# Changing a minibinder against ribosomal protein uL22

The target was large ribosomal subunit protein uL22 from the Patescibacteria group.

Target sequence: MANASAKLSNYRQSPRKVRLVADLVRGKRTDVALALLTHLPKRAAEPMAKLIRSALANARSKHVSSNELVISRIEVGQGIVFKRFMPRARGKASPIRKKTSHITLELSQPAPAKK

Starting binder: GDDEEDEEMVRYLLSRIRMLRRMVRAGGPGVEEMRDSIRTLARLTRRILREADLPPELVAEARRVLQ

In silico complex, binder last:
Amino acid sequence: MANASAKLSNYRQSPRKVRLVADLVRGKRTDVALALLTHLPKRAAEPMAKLIRSALANARSKHVSSNELVISRIEVGQGIVFKRFMPRARGKASPIRKKTSHITLELSQPAPAKK
Amino acid sequence: GDDEEDEEMVRYLLSRIRMLRRMVRAGGPGVEEMRDSIRTLARLTRRILREADLPPELVAEARRVLQ
């Protein structure tokens, strides 16, 4: 079904922020996705591009043609959560929870062209 | 912070939408993929507008571009 995949675990950004980047690239050809990520002003852009390149390398090692692969599936789940202290007004700090994300990405051949 | 990233993201998305619309009007190969990309970028922009606190000027600009 999927031709290749790659994963990134416990990436230090919340799933909400990572999903914005995931939604940008879902369903795109890998070349289009990498181009969209190149100048994106989001911290998750570079790790996502690296993940796409890893999946492409996995496809090549399996002798799958990497031309025209599309991002057929991308899922973002919650990873571990850790605590940090954030400065607040009036000089007080309070604990906050810092979420991490699991990113799973699959590449597949595009659907057949319309008849 | 997060608000600054969201503001930069919206500015990027609007710039990209404007460019793709010009390319679609000019025609050529890949027009359908460009239209699909415009729809994706517009949807993502609208989501950020609902969820983030953005400068009113940027919100107004985004609404004009997304019409």
């Amino acid at each position: 079904m999927a031709n290749a995949s790659a994963k990134l675990s416990n990436y230090r950004q919340s799933p909400r922020k990572v999903r914005l980047v995931a939604d940008l690239v879902r369903g795109k050809r890998t070349d289009v996705a990498l181009a969209l990520l190149t100048h994106l002003p989001k911290r998750a852009a570079e790790p996502m591009a690296k993940l796409i390149r890893s999946a492409l390398a996995n496809a090549r090692s399996k002798h799958v043609s990497s031309n025209e692969l599309v991002i057929s599936r991308i899922e973002v789940g919650q990873g571990i959560v850790f605590k940090r202290f954030m400065p607040r007004a009036r000089g007080k700090a309070s604990p906050i929870r810092k979420k991490t994300s699991h990113i799973t990405l699959e590449l597949s051949q595009p659907a057949p062209a319309k008849k | 912070g997060d608000d600054e990233e969201d503001e930069e993201m919206v500015r990027y998305l609007l710039s990209r939408i404007r460019m793709l619309r010009r390319m679609v009007r000019a025609g050529g190969p890949g027009v359908e993929e460009m239209r699909d990309s415009i729809r994706t970028l517009a949807r993502l922009t609208r989501r950020i507008l609902r969820e983030a606190d953005l400068p009113p000027e940027l919100v107004a600009e985004a609404r004009r571009v997304l019409q």

All structures and outcomes here were computed, and none has been checked by experiment.

1. Scoring Met34Lys and Thr40Ala, both in the binder's second helix, suggested poorer binding. Neither the starting design nor this variant could be placed reliably on the target, so contacts offered no explanation.

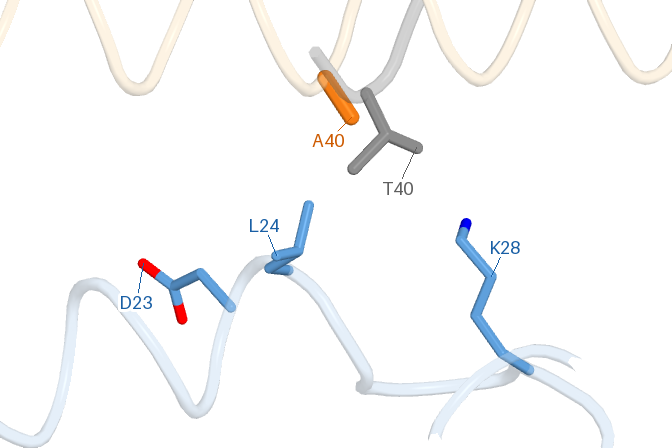
Thr40Ala near target Asp23, Leu24 and Lys28, with the old side chain gray, the new one orange and target residues blue. These views use one predicted model apiece and draw its polar contacts as dashes; some don't hold up in repeat predictions, and the text doesn't count them.

2. With Glu5Thr and Glu8Arg, the binder likely ranked below the running best, still the starting design. The changes made the first helix less acidic, and its placement remained uncertain.

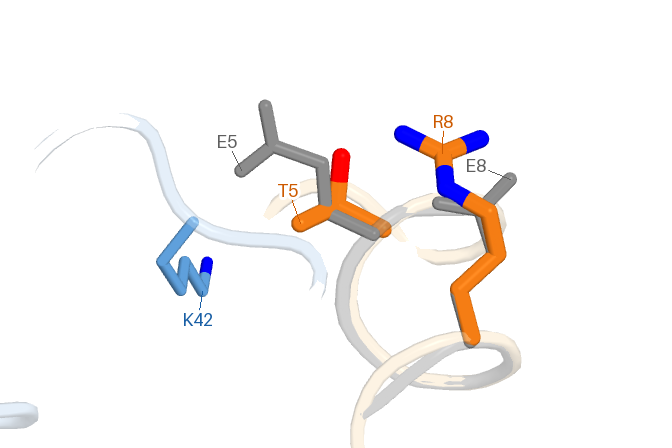
Glu5Thr and Glu8Arg near target Lys42, with the old binder laid onto the new pose.

3. For Asp6Thr, Glu8Met and Thr40Ser, the computed verdict was detrimental. Removing acids from the first helix and trimming a side chain on the second produced no dependable binding arrangement.

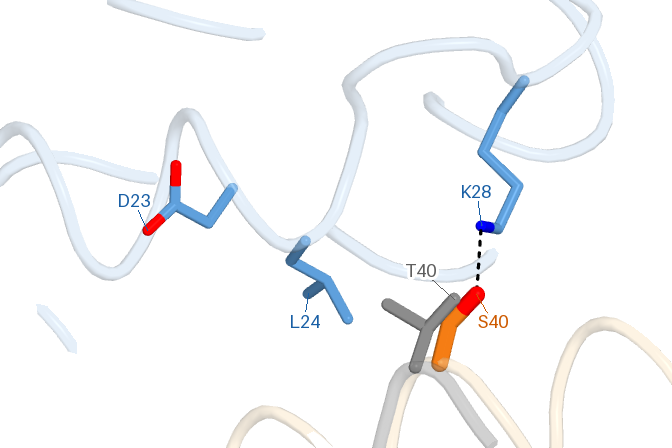
Thr40Ser near target Asp23, Leu24 and Lys28.

4. The binder with Glu5Asp, Asp6Asn and Met9His was predicted to underperform the running best. These first-helix changes shortened one acid, neutralized another and made a greasy position polar, but no trustworthy contacts emerged to interpret.

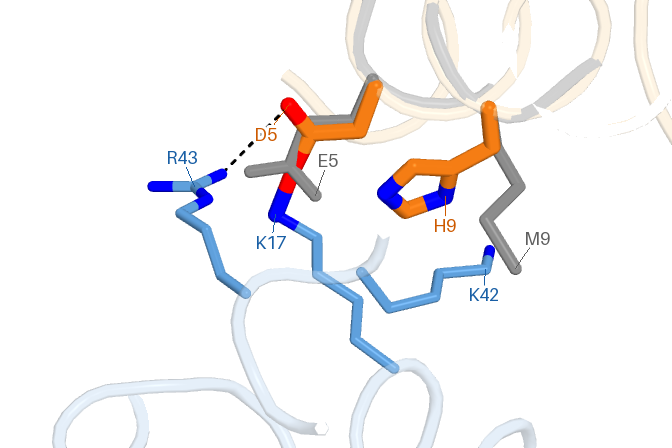
Glu5Asp and Met9His near target Lys17, Lys42 and Arg43, with the old binder laid onto the new pose.

5. The Asp6Ser and Ser37Tyr variant was modelled as a worse binder than the running best. Even with a new aromatic ring on the second helix, it found no clear docking position, and the starting design stayed.

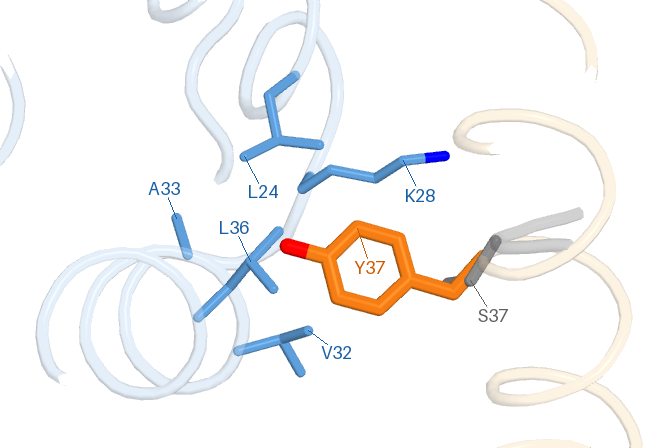
Ser37Tyr near target Leu24, Lys28, Val32, Ala33 and Leu36.

6. Scoring Asp2Glu, Leu44Met and Glu51Pro suggested better binding, and this variant became the running best. An interface could now be read. On the first helix, Glu2 formed a salt bridge with target Arg16. On the second, Met44 nestled against target Leu20, Leu24 and Leu40, while Pro51 made no lasting contact. A longer acid and a flexible hydrophobic side chain plausibly suited these sites, though no change could be credited alone.

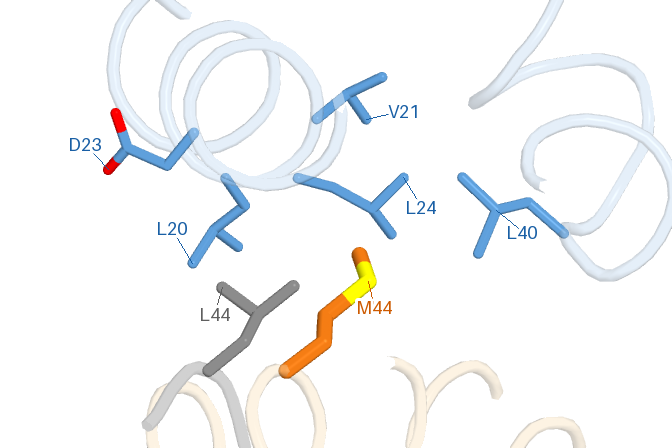
Leu44Met among target Leu20, Val21, Asp23, Leu24 and Leu40.

7. With Tyr12Phe and Arg16Tyr, the binder was expected to rank below the running best. On the first helix, Tyr12 had rested on the target's Leu40–Pro41 loop, and binder Arg16 had packed against and hydrogen-bonded to target His39. The variant's placement became uncertain, perhaps because a rigid ring fitted poorly beside that histidine.

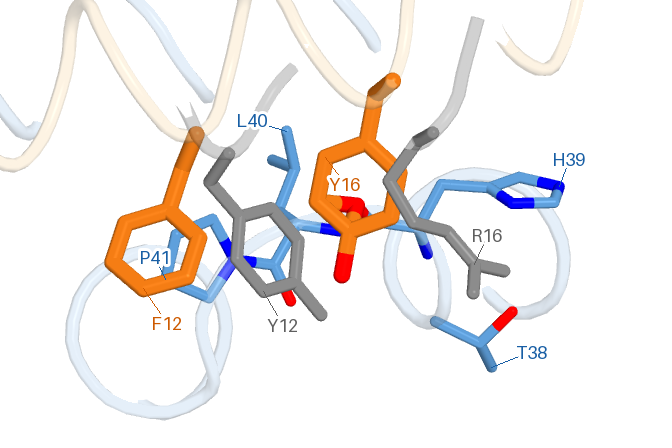
Arg16Tyr and Tyr12Phe near target Thr38, His39, Leu40 and Pro41.

8. For Glu2Met, Met44Gln and Arg47Ile, the computed verdict was strongly detrimental, and no reliable pose remained. The changes removed the charges that paired Glu2 with target Arg16 and second-helix Arg47 with target Asp23. They also put a polar amide where Met44 had met the target's leucines, so any of them could have hurt.

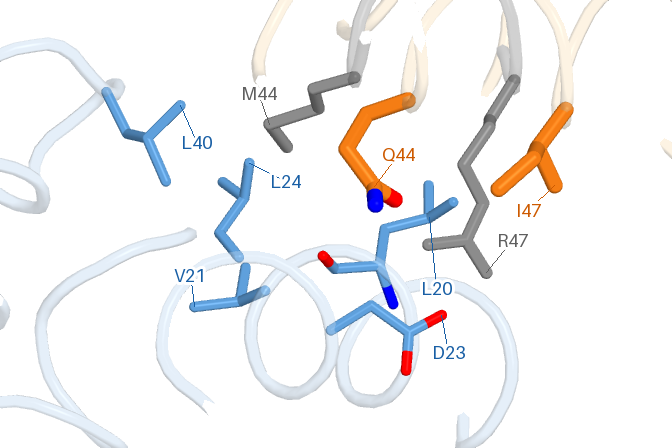
Met44Gln and Arg47Ile near target Leu20, Val21, Asp23, Leu24 and Leu40.

9. The binder with Arg16Trp and Arg47Ala was predicted to underperform the running best and lacked a clear placement. A bulky ring replaced the arginine beside target His39, and alanine could not keep the salt bridge to target Asp23. Crowding, lost charge pairing or both may have been responsible.

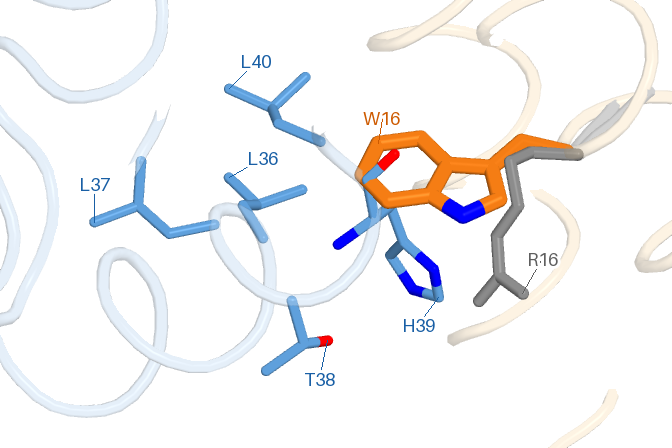
Arg16Trp near target Leu36, Leu37, Thr38, His39 and Leu40, with the variant laid onto the earlier design's pose.

10. The Leu20Arg and Leu41Phe variant was modelled as a far worse binder than the running best. These binder leucines, one on each helix, had both leaned on target His39. Adding charge and bulk there may have spoiled a snug fit, and the docking was no longer dependable.

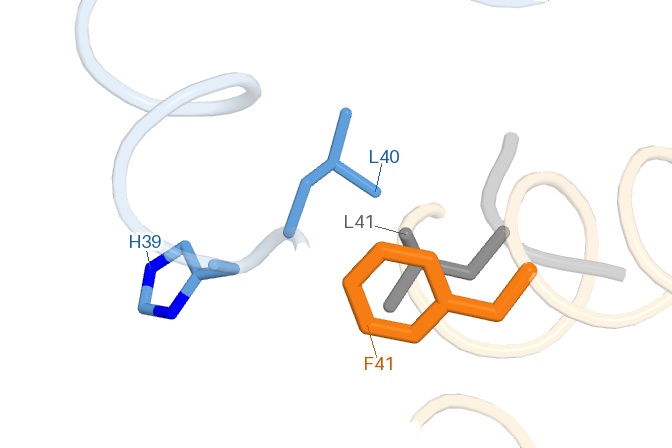
Leu41Phe beside target His39 and Leu40.

11. Scoring Glu5Ser suggested better binding, and the change was kept. Glu5 had packed against target Lys17 and formed a salt bridge with it, whereas serine made no persistent contact. Nearby, Glu4 gained a backbone hydrogen bond to target Lys17 and packing on Pro41. Glu2 traded its salt bridge with target Arg16 for a backbone hydrogen bond to target Arg43. The benefit may have come from this resettling of the helix tip.

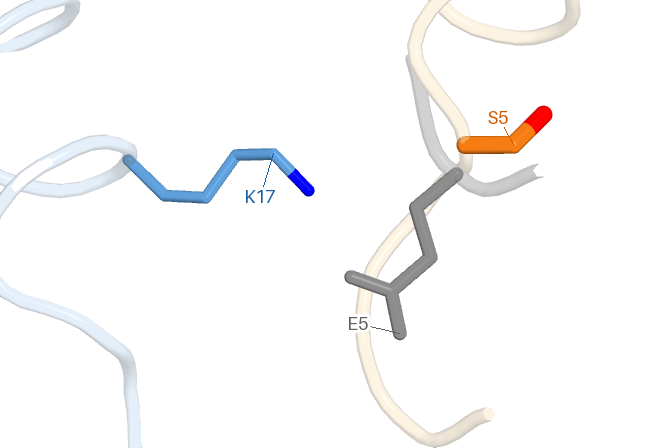
Glu5Ser beside target Lys17.

12. With Tyr12Thr and Thr40Ala, the binder was expected to rank far above the running best, which it replaced. Tyr12 had spanned target His39, Leu40 and Pro41, while threonine touched only Pro41. Ala40 kept the contact with target Leu36 but gave up Leu24. Binder Arg16 lost its hydrogen bond to target His39, while Asp3 and Glu4 gained hydrogen bonds to the backbone of target Ser14 and Arg43, respectively. Smaller side chains may have let the helices seat better, though Thr40Ala had also been part of the unsuccessful first variant.

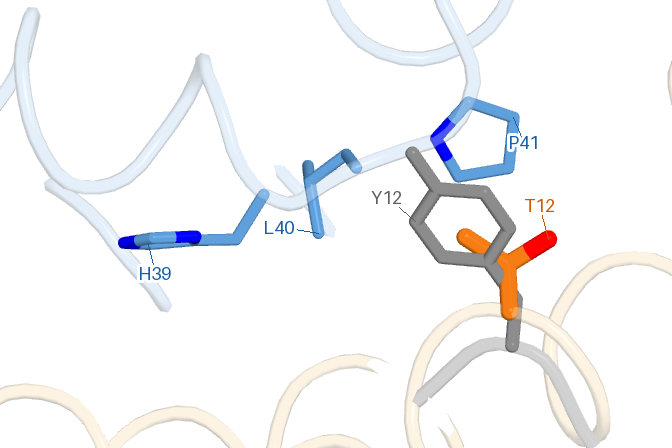
Tyr12Thr near target His39, Leu40 and Pro41.

13. For Glu4Ile, Leu20Asn and Met44Trp, the computed verdict was strongly detrimental, with no credible docking. Isoleucine could not reproduce Glu4's salt bridge to target Arg43, and asparagine made a packing position beside target His39 polar. Tryptophan may also have been too large for Met44's place among target Leu20, Val21, Leu24 and Leu40.

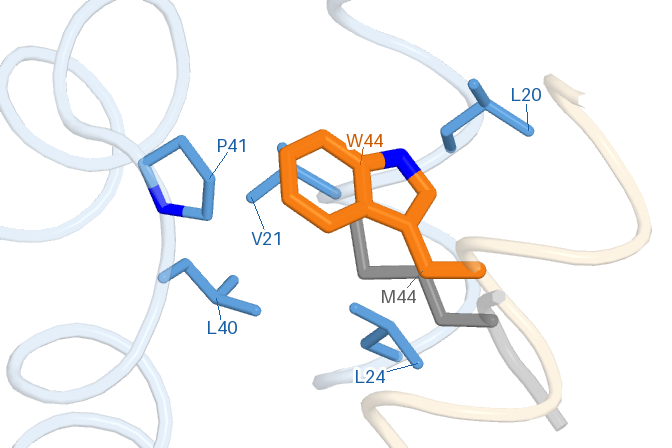
Met44Trp among target Leu20, Val21, Leu24, Leu40 and Pro41.

14. The binder with Met9His and Arg16Pro was predicted to fall far short of the running best, and its pose became uncertain. Met9 had covered target Pro41 and Ala44, a nonpolar surface probably less suited to histidine. Binder Arg16 had lain against target His39, and proline, lacking a backbone NH, may have disrupted the first helix there.

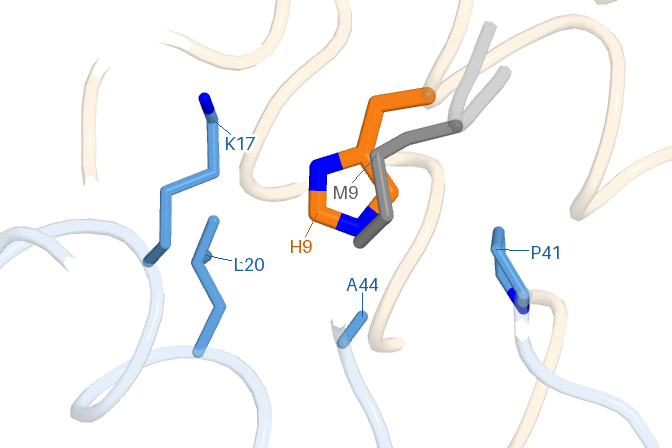
Met9His near target Lys17, Leu20, Pro41 and Ala44, with the variant laid onto the earlier design's pose.

15. The Ser5Glu, Arg16Ser and Pro51Glu variant was modelled as a better binder and became the running best. Ser5 had only grazed target Lys17, but the restored glutamate formed salt bridges with Lys17 and Arg43. Ser16 still packed on target His39 and hydrogen-bonded to its backbone, while Glu51 just brushed target Leu20. Binder Glu8, Met9 and Thr12 gained packing on the Leu40–Pro41 loop, as Asp3 and Glu4 lost contacts. Since removing Glu5 had helped earlier, its value probably depended on the surrounding residues.

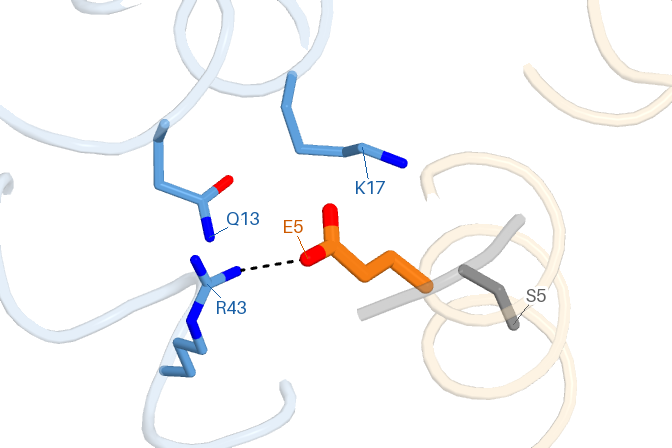
Ser5Glu near target Gln13, Lys17 and Arg43.

16. Scoring Glu2Arg, Met9Ile and Leu13Pro suggested much poorer binding. Arg2 lost the glutamate's links to target Arg16 and Lys17, as might be expected of a positive charge facing others. Ile9 touched target Ala44 instead of Leu40 and Pro41. Pro13 only skimmed target Leu40, where leucine had packed, and may have distorted the first helix.

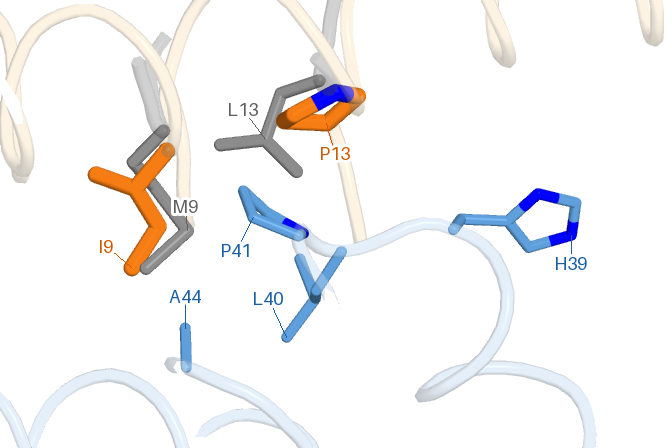
Met9Ile and Leu13Pro near target His39, Leu40, Pro41 and Ala44.

17. With Glu8Pro, Met9Glu and Leu41Met, the binder likely ranked far below the running best. Pro8 lost contact with target Pro41, and Glu9 left the Leu40–Pro41 loop for salt bridges with target Lys17 and Lys42. Met41 kept target His39 but exchanged Leu24 and Leu36 for that loop. Binder Thr12 and Leu13 also came off target Leu40. The new charge pairs apparently could not offset the disturbed packing.

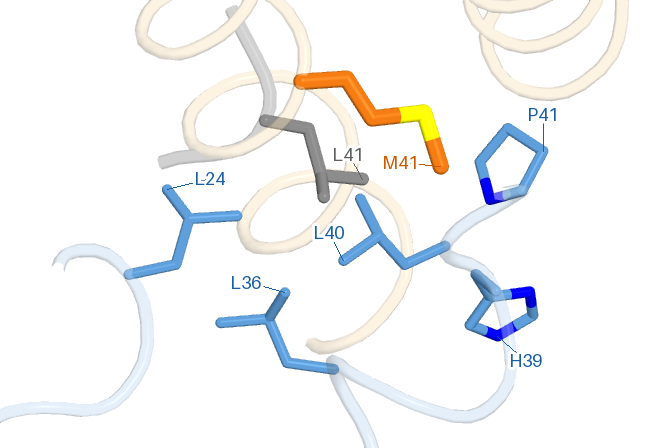
Leu41Met near target Leu24, Leu36, His39, Leu40 and Pro41.

18. For Leu41Met alone, the computed verdict was detrimental. Leucine had linked target Leu24, Leu36 and His39, whereas methionine kept only His39, and a new salt bridge from Glu51 to target Arg16 did not compensate. Leucine's branched shape seemed to fit better. The drop was smaller than in the previous variant, suggesting that Glu8Pro, Met9Glu or both had added harm.

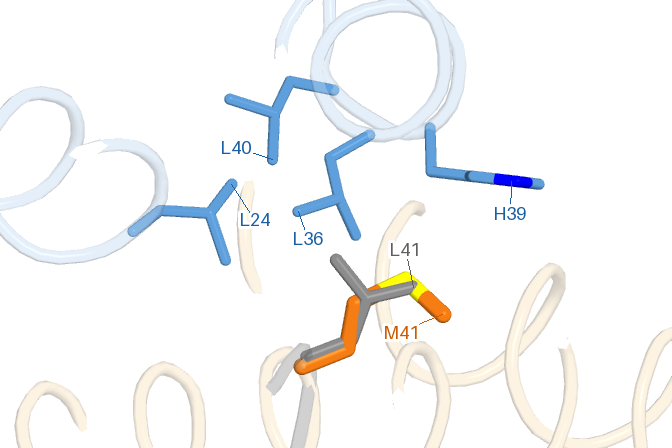
Leu41Met near target Leu24, Leu36, His39 and Leu40.

19. The binder with Glu2Thr, Leu13Ser and Ala40Leu was predicted to underperform the running best by a wide margin. Thr2 lost the contacts with target Arg16 and Lys17, and Ser13 gave up the packing on target Leu40. Binder Leu40 pressed on target Leu24, which alanine had only grazed, while Met44 lost target Val21. The lost charge pair and packing probably outweighed the gains.

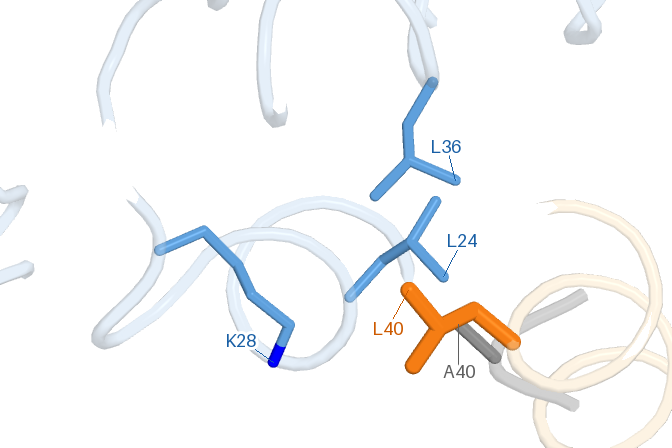
Ala40Leu near target Leu24, Lys28 and Leu36.

The best design overall was variant 15, predicted to bind far better than the start and with a confidently modelled interface. It carried Asp2Glu, Tyr12Thr, Arg16Ser, Thr40Ala and Leu44Met, with positions 5 and 51 back at glutamate.

Final binder: GEDEEDEEMVRTLLSSIRMLRRMVRAGGPGVEEMRDSIRALARMTRRILREADLPPELVAEARRVLQ

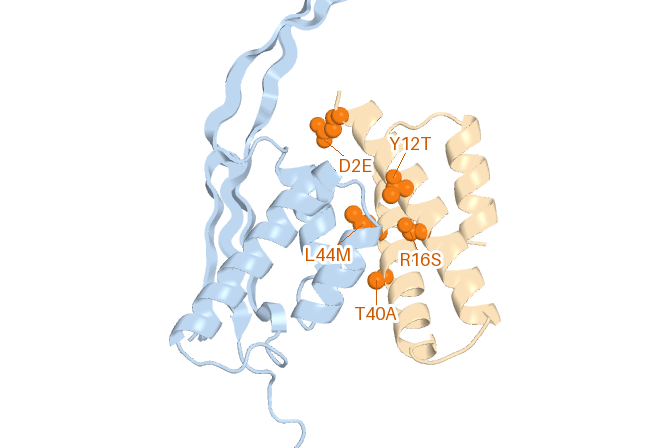
The whole final complex, with the target pale blue, the binder pale orange and side chains that differ from the start as orange spheres.

For this target, the predictions favored a well-fitted hydrophobic center flanked by complementary charges. On the binder's second helix, that meant flexible Met44 among target Leu20, Val21, Leu24 and Leu40, branched Leu41 against target Leu24, Leu36 and His39, and Ile48 on target Leu20. On the first helix, Glu8, Met9, Thr12 and Leu13 covered the target's Leu40–Pro41 loop, while Ser16 and Leu20 met target His39. Small side chains at binder positions 12, 16 and 40 accompanied the gains.

At the edges, the predictions favored acids at binder positions 2, 5 and 6, facing target Arg16, Lys17 and Arg43, and an arginine at 47 to pair with target Asp23. Binder Arg43 remained close to target Lys28, a possible repulsion left untested.

They disfavored prolines in the first helix, polar replacements at binder positions 9, 13, 20 and 44, large rings at 16, 41 and 44, and losing the charge at 2 or 47. Most of these changes came in combinations, so the firmest single lesson was to keep leucine rather than methionine at position 41.